# Side-chain replacements in a minibinder against an ArpU family regulator

The target is a phage transcriptional regulator of the ArpU family, from Bacillota, and the sequence used may be a single domain of it. Its binding site combines a helical surface of charged and hydrophobic residues with loops from near both ends of the chain.

Target sequence: MQTDLNLDIDCLKTARKVTEFLEKKLDRYLALSGKQRFDLKSPGMDGMPKAPSHGNGSESRMLNIWLAEEVVDCVGCAMRNMTKESQRILLSRYSDQMLTYNIARELSISSSTYSRKQEKALCEFADRFEFQLVKHGIHTEIEDLHVYPDEE

The minibinder has 93 residues and faces this site mainly with its third and fourth helices.

Starting binder sequence: GRMERLARELAEELGKAFIKFVKENPEDVVAYIKGELPFTEFLNKILAAASNVISEQKKNWKTKEEKKLFYRLVRTRISYLLFYLEEAVEALQ

Predicted starting complex, target first:
């Protein structure tokens, strides 16, 4: 029996799931919240009240907008509260939308070294993001990004 | 139902294990609060300390889908407890 089965994650598959989230699903949350990727670097907005507006069918839309705002805030908080190297990699890639070879060049590392560091950073993000979802009270609304060894 | 009962029991047993960990490892708690012990490392210490509770509770979670939920509930419960710990420390200051 593997002693690591209870809580160990499949980091490669977790990184892929995090990548899919950050590259694809995040775009919908950004659109609904009226935010841009560069906003992920900034502290959360001290903006207008987020109370739902009332109208025909607008309750569902306002709930979706509110959730999207919380998710974007969770993503930003998670990235800004990672180890320094991981933070730099993920903000460069997903906030500044830099090409990976340009990030590797700025870090003075090889492409293969960059890939390993990005994978580590994506796995670290899964932990940090889950903590932020719990802190913001929305973890039941958002799919877990961790992948465990027994998962397909 | 059954899954709600199992989740409640898991949360209770993890809460007990967390309190025990905090009482037995005050230096790790202080280091985490001061920012000297990284979040992921502190989380792993807690999970290791709770390993017996986790192993015993896992026996009640049978299917692959139940075990996925189990693993998430463990992590989310500890995240809740860490959040409350941080809030309690701030209140003492």
């Amino acid at each position: 029996m593997q002693t690591d089965l209870n809580l160990d994650i499949d980091c490669l598959k977790t990184a892929r799931k995090v990548t899919e989230f950050l590259e694809k699903k995040l775009d919908r949350y950004l659109a609904l919240s009226g935010k841009q990727r560069f906003d992920l670097k900034s502290p959360g907005m001290d903006g207008m009240p987020k109370a739902p507006s009332h109208g025909n069918g607008s309750e569902s839309r306002m709930l979706n907008i509110w959730l999207a705002e919380e998710v974007v805030d969770c993503v930003g908080c998670a990235m800004r509260n990672m180890t320094k190297e991981s933070q730099r990699i993920l903000l460069s890639r997903y906030s500044d939308q830099m090409l990976t070879y340009n990030i590797a060049r700025e870090l003075s590392i090889s492409s293969s070294t960059y890939s390993r560091k990005q994978e580590k950073a994506l796995c670290e993000f899964a932990d940090r993001f889950e903590f932020q979802l719990v802190k913001h009270g929305i973890h039941t609304e958002i799919e877990d990004l961790h992948v465990y060894p027994d998962e397909e | 139902g059954r899954m709600e009962r199992l989740a409640r029991e898991l949360a209770e047993e993890l809460g007990k294990a967390f309190i025990k960990f905090v009482k037995e490892n005050p230096e790790d708690v202080v280091a985490y609060i001061k920012g000297e012990l990284p979040f992921t490392e502190f989380l792993n210490k807690i999970l290791a300390a709770a390993s017996n509770v986790i192993s015993e509770q896992k026996k009640n979670w049978k299917t692959k889908e139940e075990k996925k939920l189990f693993y998430r509930l463990v992590r989310t419960r500890i995240s809740y407890l860490l959040f409350y710990l941080e809030e309690a420390v701030e209140a003492l200051q």

Every structure and verdict here comes from computation, with no affinity measured. Each mutant is made from and compared with the current lead, which at first is the starting design. All replacements are in the binder.

## p.Ser55Lys

Binder Ser55, in helix 3, only grazes target Asn6. What verdict would you give p.Ser55Lys for binding the target?

Neutral; predicted binding is flat, and the replacement is not kept. The lysine brushes target Asp4 instead, apparently trading one marginal contact for another.

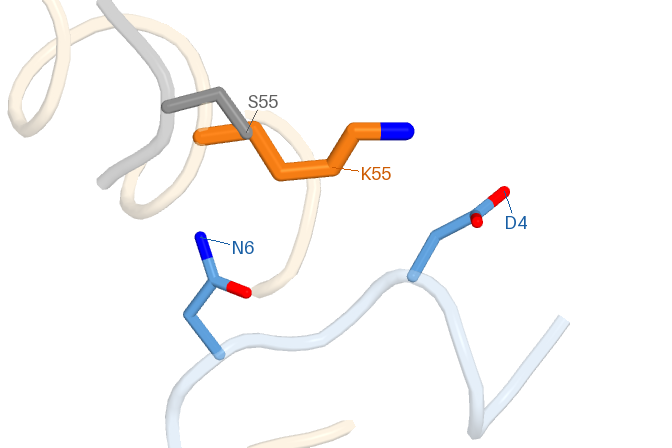
Close-up of p.Ser55Lys, with the old side chain gray, the new one orange, and target Asp4 and Asn6 blue. Each close-up shows one of several predicted models, with close polar atoms joined by dashes; the text counts only contacts that most of the models share.

## p.Phe39Asp and p.Arg72Asn

Binder Phe39, in helix 3, rests against target Asp127, Arg128 and Phe131. Binder Arg72, in helix 4, forms a salt bridge with target Glu130, hydrogen-bonds to the backbone of His139 and Ile142, and touches Asp144. So if I introduce p.Phe39Asp and p.Arg72Asn, does binding go down?

Yes, predicted binding drops sharply, and no reliable binding pose emerges. Adding a negative charge and removing a positive one probably suits this acidic surface poorly, though the two effects cannot be separated here.

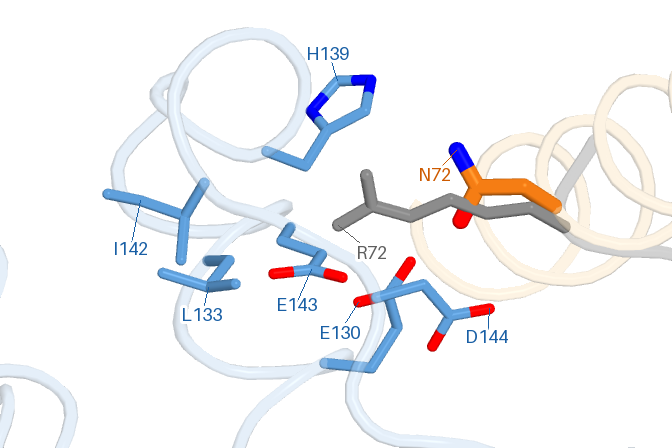
The p.Arg72Asn replacement, laid onto the earlier design's pose, with target Glu130, His139, Ile142 and Asp144.

## p.Tyr71Phe and p.Arg72Glu

Binder Tyr71, in helix 4, lies against target Asn6, Leu7 and Tyr148, while its neighbour Arg72 pairs with target Glu130. Do p.Tyr71Phe and p.Arg72Glu weaken binding?

Yes, they are predicted to weaken it greatly, leaving the binder's placement uncertain. Glutamate would plausibly be repelled by target Glu130 and Asp144, but losing the tyrosine hydroxyl may also contribute.

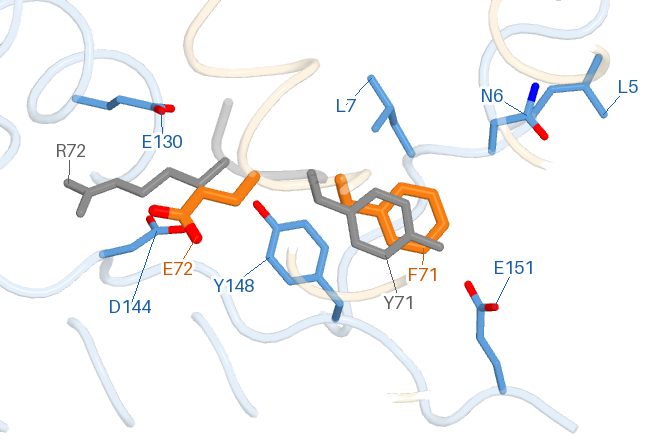
Both p.Tyr71Phe and p.Arg72Glu, with target residues including Leu7, Glu130, Asp144 and Tyr148.

## p.Leu47Val

Binder Leu47, in helix 3, makes only glancing contact with target Leu7. What verdict would you give p.Leu47Val?

Unfavourable; predicted binding goes down, and the new contacts cannot be assigned with confidence. So faint an original contact hardly explains the loss. Valine is shorter and less suited to helices than leucine, so it may unsettle the binder's own structure.

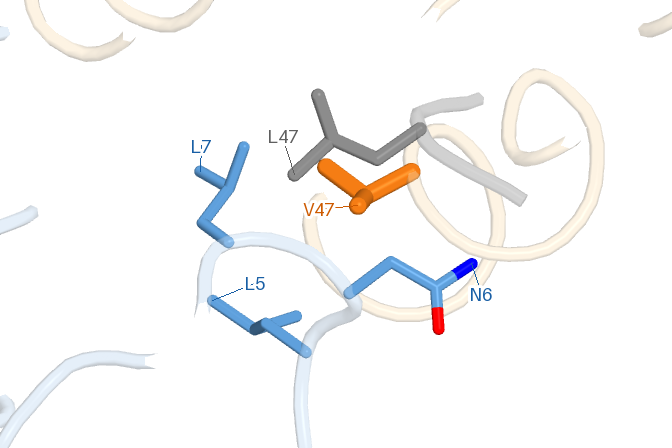
The p.Leu47Val replacement beside target Leu5, Asn6 and Leu7.

## p.Phe39Val

The ring of binder Phe39 meets Asp127, Arg128 and Phe131 on the target's helical surface. So if I introduce p.Phe39Val, does binding go down?

Yes, it is predicted to drop, and the model offers no dependable pose. Since valine is also hydrophobic, this position probably needs the reach and broad face of the ring as well as its nonpolar character.

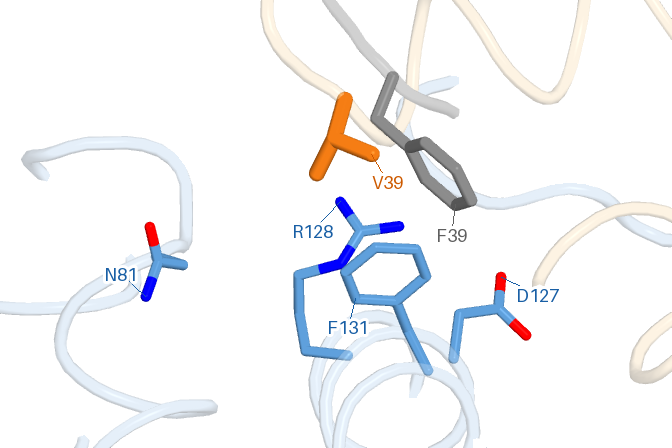
The p.Phe39Val replacement with target Asn81, Asp127, Arg128 and Phe131.

## p.Tyr71Met and p.Arg75Lys

Binder Tyr71 touches target Asn6, Leu7 and Tyr148. One turn along helix 4, Arg75 forms a salt bridge with target Asp127, hydrogen-bonds to Tyr148 and the Leu7 backbone, and leans on His146. Do p.Tyr71Met and p.Arg75Lys weaken binding?

Yes, the predicted loss is large, with no trustworthy arrangement of the complex. Lysine keeps the charge but lacks arginine's flat guanidinium group, which can hydrogen-bond to widely spaced partners. Methionine gives up an aromatic ring, and either loss could matter.

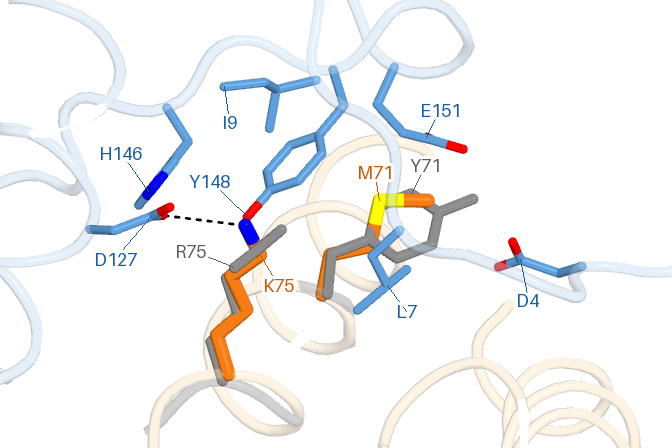
Both p.Arg75Lys and p.Tyr71Met, with target residues including Leu7, Asp127, His146 and Tyr148.

## p.Arg72His

Binder Arg72 links target Glu130 to the backbone at target His139 and Ile142. What verdict would you give p.Arg72His?

Unfavourable; computed binding goes down, and the pose is unresolved. Histidine is shorter and mostly uncharged at neutral pH, so it probably cannot maintain that network. This single replacement suggests that the arginine matters in its own right.

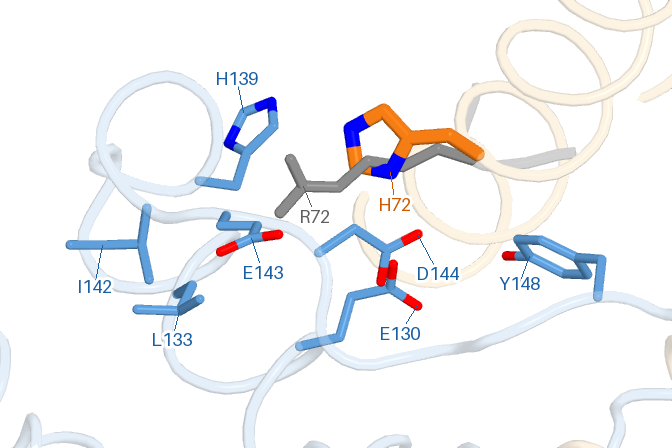
The p.Arg72His replacement among target residues including Glu130, His139, Ile142 and Asp144.

## p.Thr40Arg and p.Leu43Arg

In binder helix 3, Thr40 skims target Glu124 and Asp127, and Leu43 sits against that same Asp127. So if I introduce p.Thr40Arg and p.Leu43Arg, does binding go down?

Yes, it drops steeply in the prediction, with no convincing pose. Although the charges look complementary, two long arginines may crowd a spot already served by binder Arg75. Neither replacement can be blamed alone.

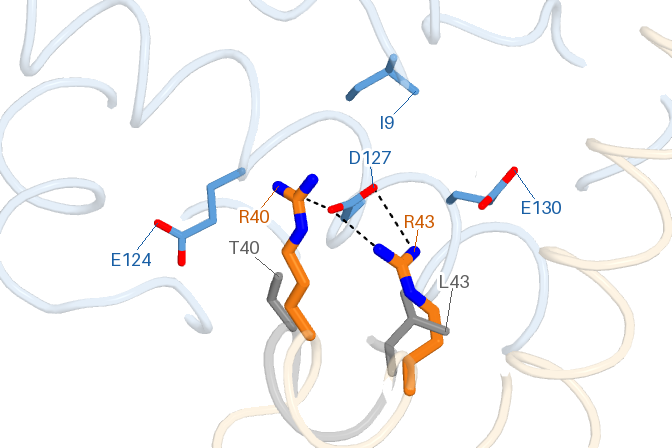
Both p.Thr40Arg and p.Leu43Arg, with target Ile9, Glu124, Asp127 and Glu130.

## p.Ile54Phe and p.Lys58Ser

Further along binder helix 3, Ile54 contacts target Leu7 and Lys58 contacts target Asn6. Do p.Ile54Phe and p.Lys58Ser weaken binding?

Yes, modelled binding is much weaker, and the binder cannot be placed reliably. The ring may be too bulky beside the target's N-terminal loop, the serine too short to reach it, or both.

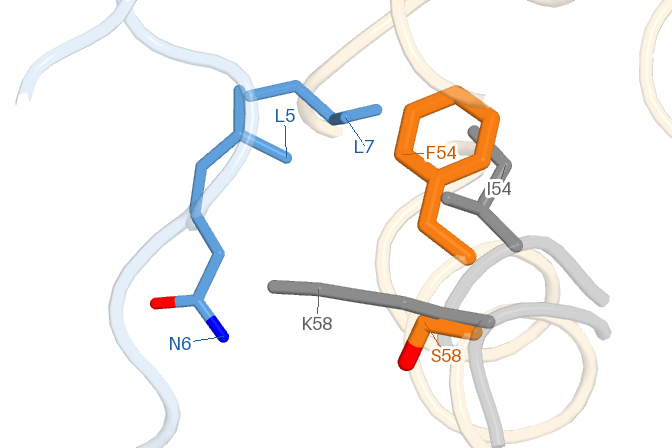
Both p.Ile54Phe and p.Lys58Ser, beside target Leu5, Asn6 and Leu7.

## p.Ser55Lys and p.Phe83Trp

Binder Ser55 lightly touches target Asn6, and binder Phe83, in helix 4, lies against target Lys135. What verdict would you give p.Ser55Lys with p.Phe83Trp?

Favourable; predicted binding goes up greatly, and this mutant becomes the current lead with both replacements. Binder Trp83 reaches target Phe131 as well as Lys135. Binder Lys55 has no lasting contact, and binder Val74 loses touch with target Leu7 in this model. Because p.Ser55Lys alone is neutral, the gain probably comes from the larger indole ring covering more nonpolar surface.

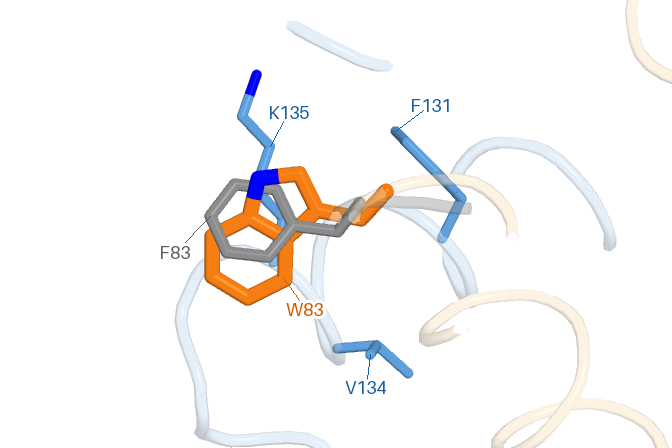
The p.Phe83Trp replacement with target Phe131, Val134 and Lys135.

## p.Ala48Phe and p.Arg75Thr

In the current lead, Ala48 of helix 3 nestles against target Leu5, while Arg75 pairs with target Asp127 and touches His146. So if I introduce p.Ala48Phe and p.Arg75Thr, does binding go down?

Yes, a large drop is predicted, and the new contacts are uncertain. Threonine cannot form the salt bridge, and phenylalanine may not fit where alanine does, so both are plausible causes.

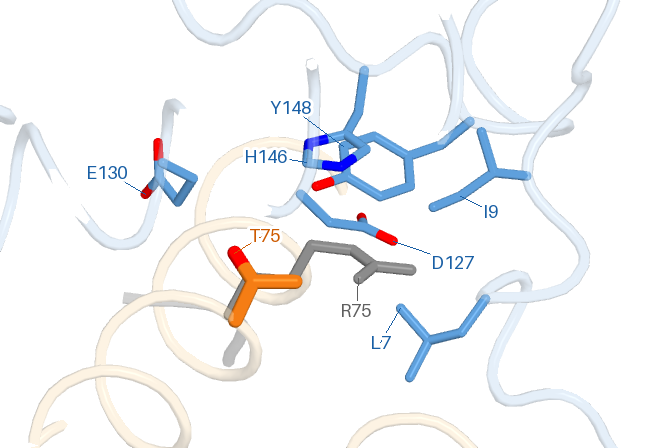
The p.Arg75Thr replacement with target residues including Leu7, Asp127, His146 and Tyr148.

## p.Tyr84Lys

Binder Tyr84, next to Trp83 in helix 4, has no consistent contact with the target. Does p.Tyr84Lys weaken binding?

No, it is predicted to strengthen it greatly, making this mutant the current lead. The lysine finds no regular target partner either. Elsewhere, binder Lys68 no longer sits close to the like charge of target Lys17, but direct contacts do not explain the gain. Longer-range attraction to the acidic site is one possibility.

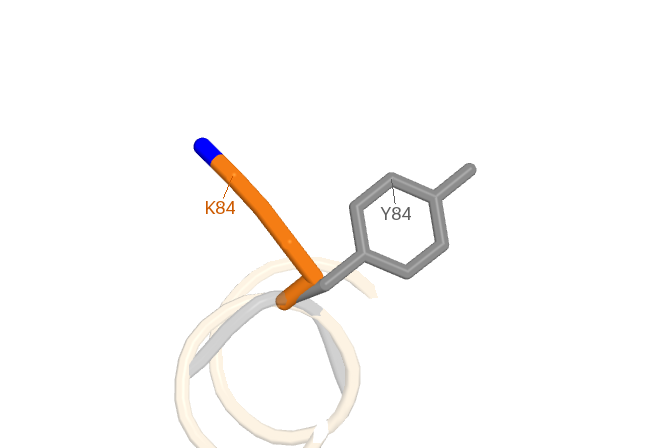
The p.Tyr84Lys replacement, with no target residue near enough to draw.

## p.Lys58Met and p.Glu86Ala

In the current lead, Lys58 has no persistent target contact, and Glu86 of helix 4 just reaches target Phe131. What verdict would you give p.Lys58Met with p.Glu86Ala?

Neutral; computed binding is flat, and neither is kept. Binder Met58 settles against target Leu5, as does binder Phe70, while Ala86 has no stable partner. Binder Asn44 gains hydrogen bonds to target Asp8 and the Leu7 backbone. However, binder Pro38 leaves target Thr83, and binder Phe39 leaves target Arg128 and Phe131, so gains and losses may cancel.

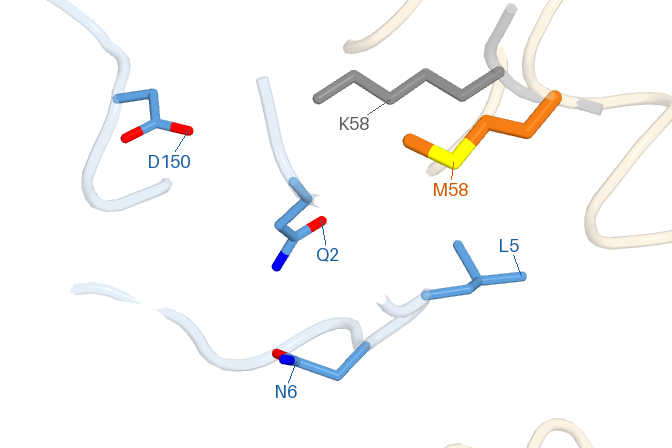
The p.Lys58Met replacement with target Gln2, Leu5, Asn6 and Asp150.

## p.Asn52Asp

Binder Asn52, in helix 3, makes no sustained contact with the target. So if I introduce p.Asn52Asp, does binding go down?

No, predicted binding holds steady, and the current lead stays. The aspartate is likewise unengaged. A salt bridge appears between binder Lys55 and target Asp4, but seems to add little, as is common for charge pairs exposed to water.

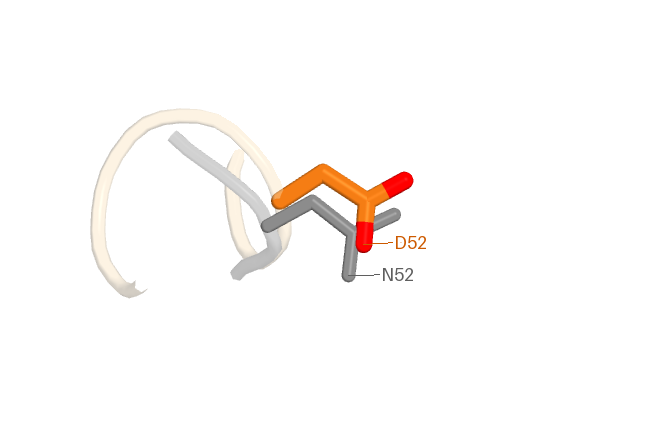
The p.Asn52Asp replacement, with no target residue within drawing distance.

## p.Trp83Arg

Binder Trp83 lies across target Phe131 and Lys135. Does p.Trp83Arg weaken binding?

Yes, severely in the prediction, and the pose shifts. The arginine hydrogen-bonds to target Asn81 and touches Phe131, but sits near the positive charge of target Arg128. Binder Tyr32, Phe39 and Tyr80 gain contacts with target Thr83, Glu124 and Phe131, respectively. Meanwhile, binder Pro38 parts from target Thr83, binder Phe39 from target Phe131, and binder Thr40 loses its hydrogen bond to target Asp127. An uncharged aromatic ring appears to hold this end of the interface better.

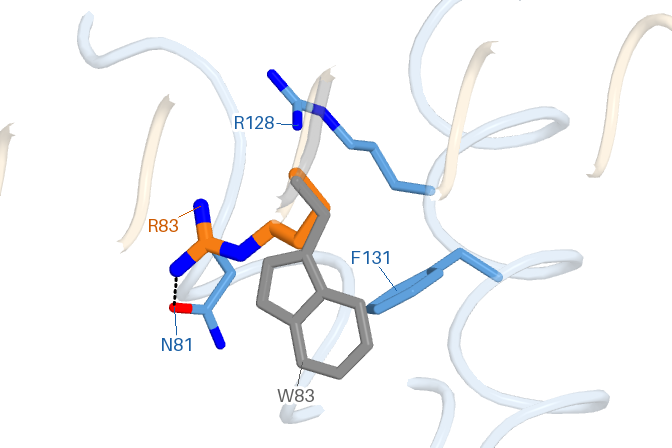
The p.Trp83Arg replacement with target Asn81, Arg128 and Phe131, the old binder laid onto the new pose.

## p.Leu47Pro

In the current lead, Leu47 only brushes target Leu5 and Leu7. What verdict would you give p.Leu47Pro?

Unfavourable; predicted binding falls a long way. The proline holds no target contact, binder Phe39 separates from target Phe131, and binder Leu43 from target Asp127. Proline lacks the backbone hydrogen-bond donor a helix needs and probably distorts helix 3. As with valine, the result suggests a structural role for this leucine.

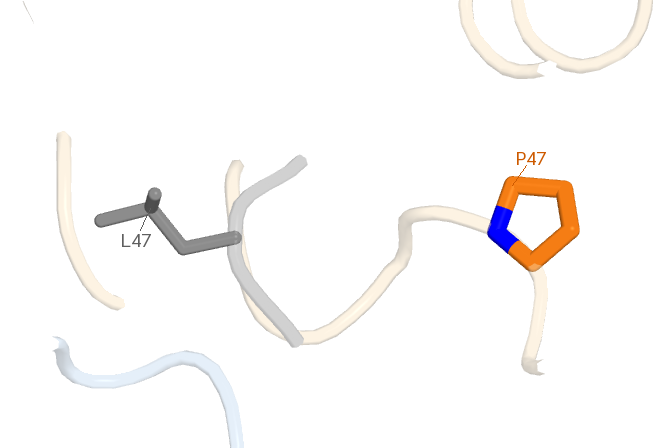
The p.Leu47Pro replacement, with the old binder laid onto the new pose and no target residue close enough to draw.

## p.Gly1Ser

Binder Gly1 begins the chain in a loop, without a regular target partner. So if I introduce p.Gly1Ser, does binding go down?

No, it is expected to hold steady, and the replacement is not carried forward. Serine does not engage the target either, which probably explains the indifference.

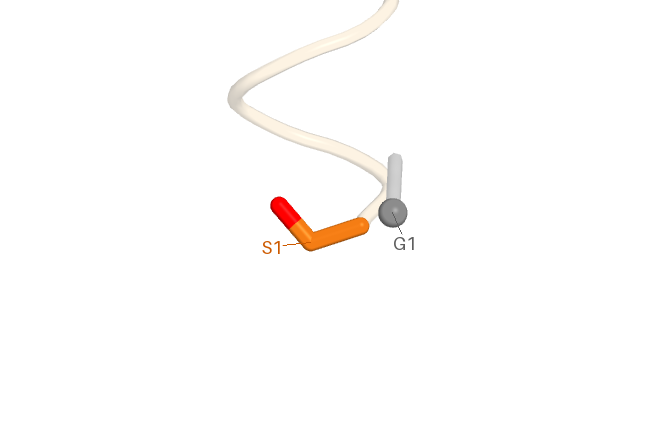
The p.Gly1Ser replacement, with no target residue near enough to show.

## p.Arg75Asn

In the current lead, Arg75 forms a salt bridge with target Asp127, hydrogen-bonds to Tyr148 and the Leu7 backbone, and rests against Glu130 and His146. Does p.Arg75Asn weaken binding?

Yes, predicted binding is far weaker. Asparagine retains only the hydrogen bond to target Tyr148. Binder Arg72 gains packing against target Glu130 and His139, while binder Lys68 again approaches the like charge of target Lys17. Together with the lysine and threonine mutants, this suggests a need for arginine's combination of length, charge and hydrogen-bond geometry.

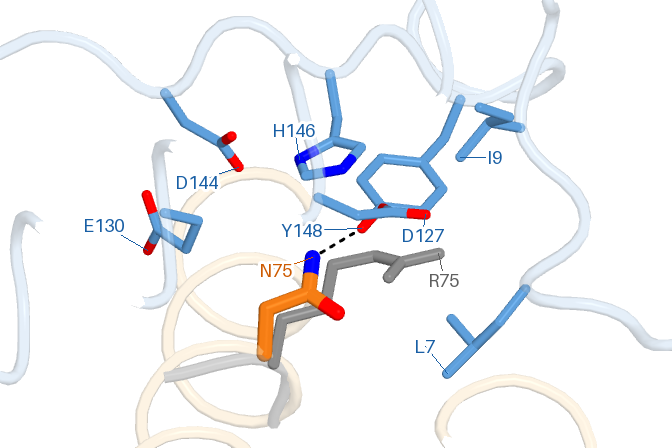
The p.Arg75Asn replacement with target residues including Leu7, Asp127, Glu130, His146 and Tyr148.

## The design with p.Ser55Lys, p.Phe83Trp and p.Tyr84Lys

The best design overall carries these three replacements. It is predicted to bind far better than the start, and its interface is modelled with confidence.

Final binder sequence: GRMERLARELAEELGKAFIKFVKENPEDVVAYIKGELPFTEFLNKILAAASNVIKEQKKNWKTKEEKKLFYRLVRTRISYLLWKLEEAVEALQ

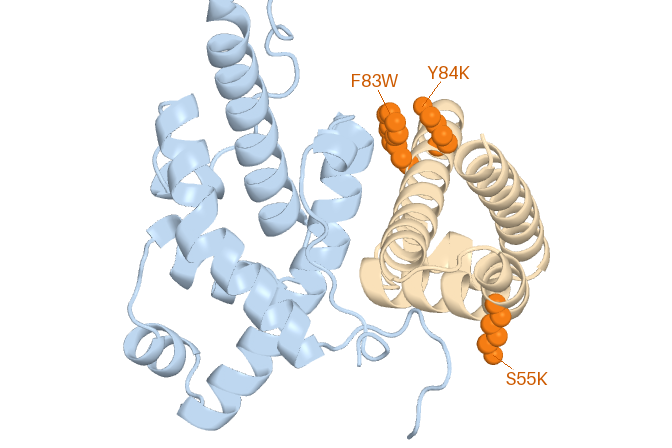
The whole final complex, with the target pale blue, the binder pale orange and the side chains that differ from the start as orange spheres.

## What this target wants from a binder

The predictions favour arginines at binder positions 72 and 75, where they pair with target Glu130 and Asp127, respectively, and also hydrogen-bond to the target backbone. They favour aromatic rings around target Phe131, with phenylalanine at binder position 39 and tryptophan at 83. Lysine is preferred to tyrosine at position 84 for reasons the contacts leave open, whereas Lys55 may simply be a passenger.

In the final model, binder Thr40 and Leu43 also meet target Asp127, binder Tyr71 and Val74 meet target Leu7, and binder Thr76 and Ser79 meet target Val134. Their individual contributions are untested.

The predictions argue against shortening either key arginine, shrinking Phe39, putting arginine at 83, or placing arginines at both 40 and 43, however attractive the charges look. They also favour keeping leucine at binder position 47 over valine or proline, probably because it supports the helix that presents other side chains to the target.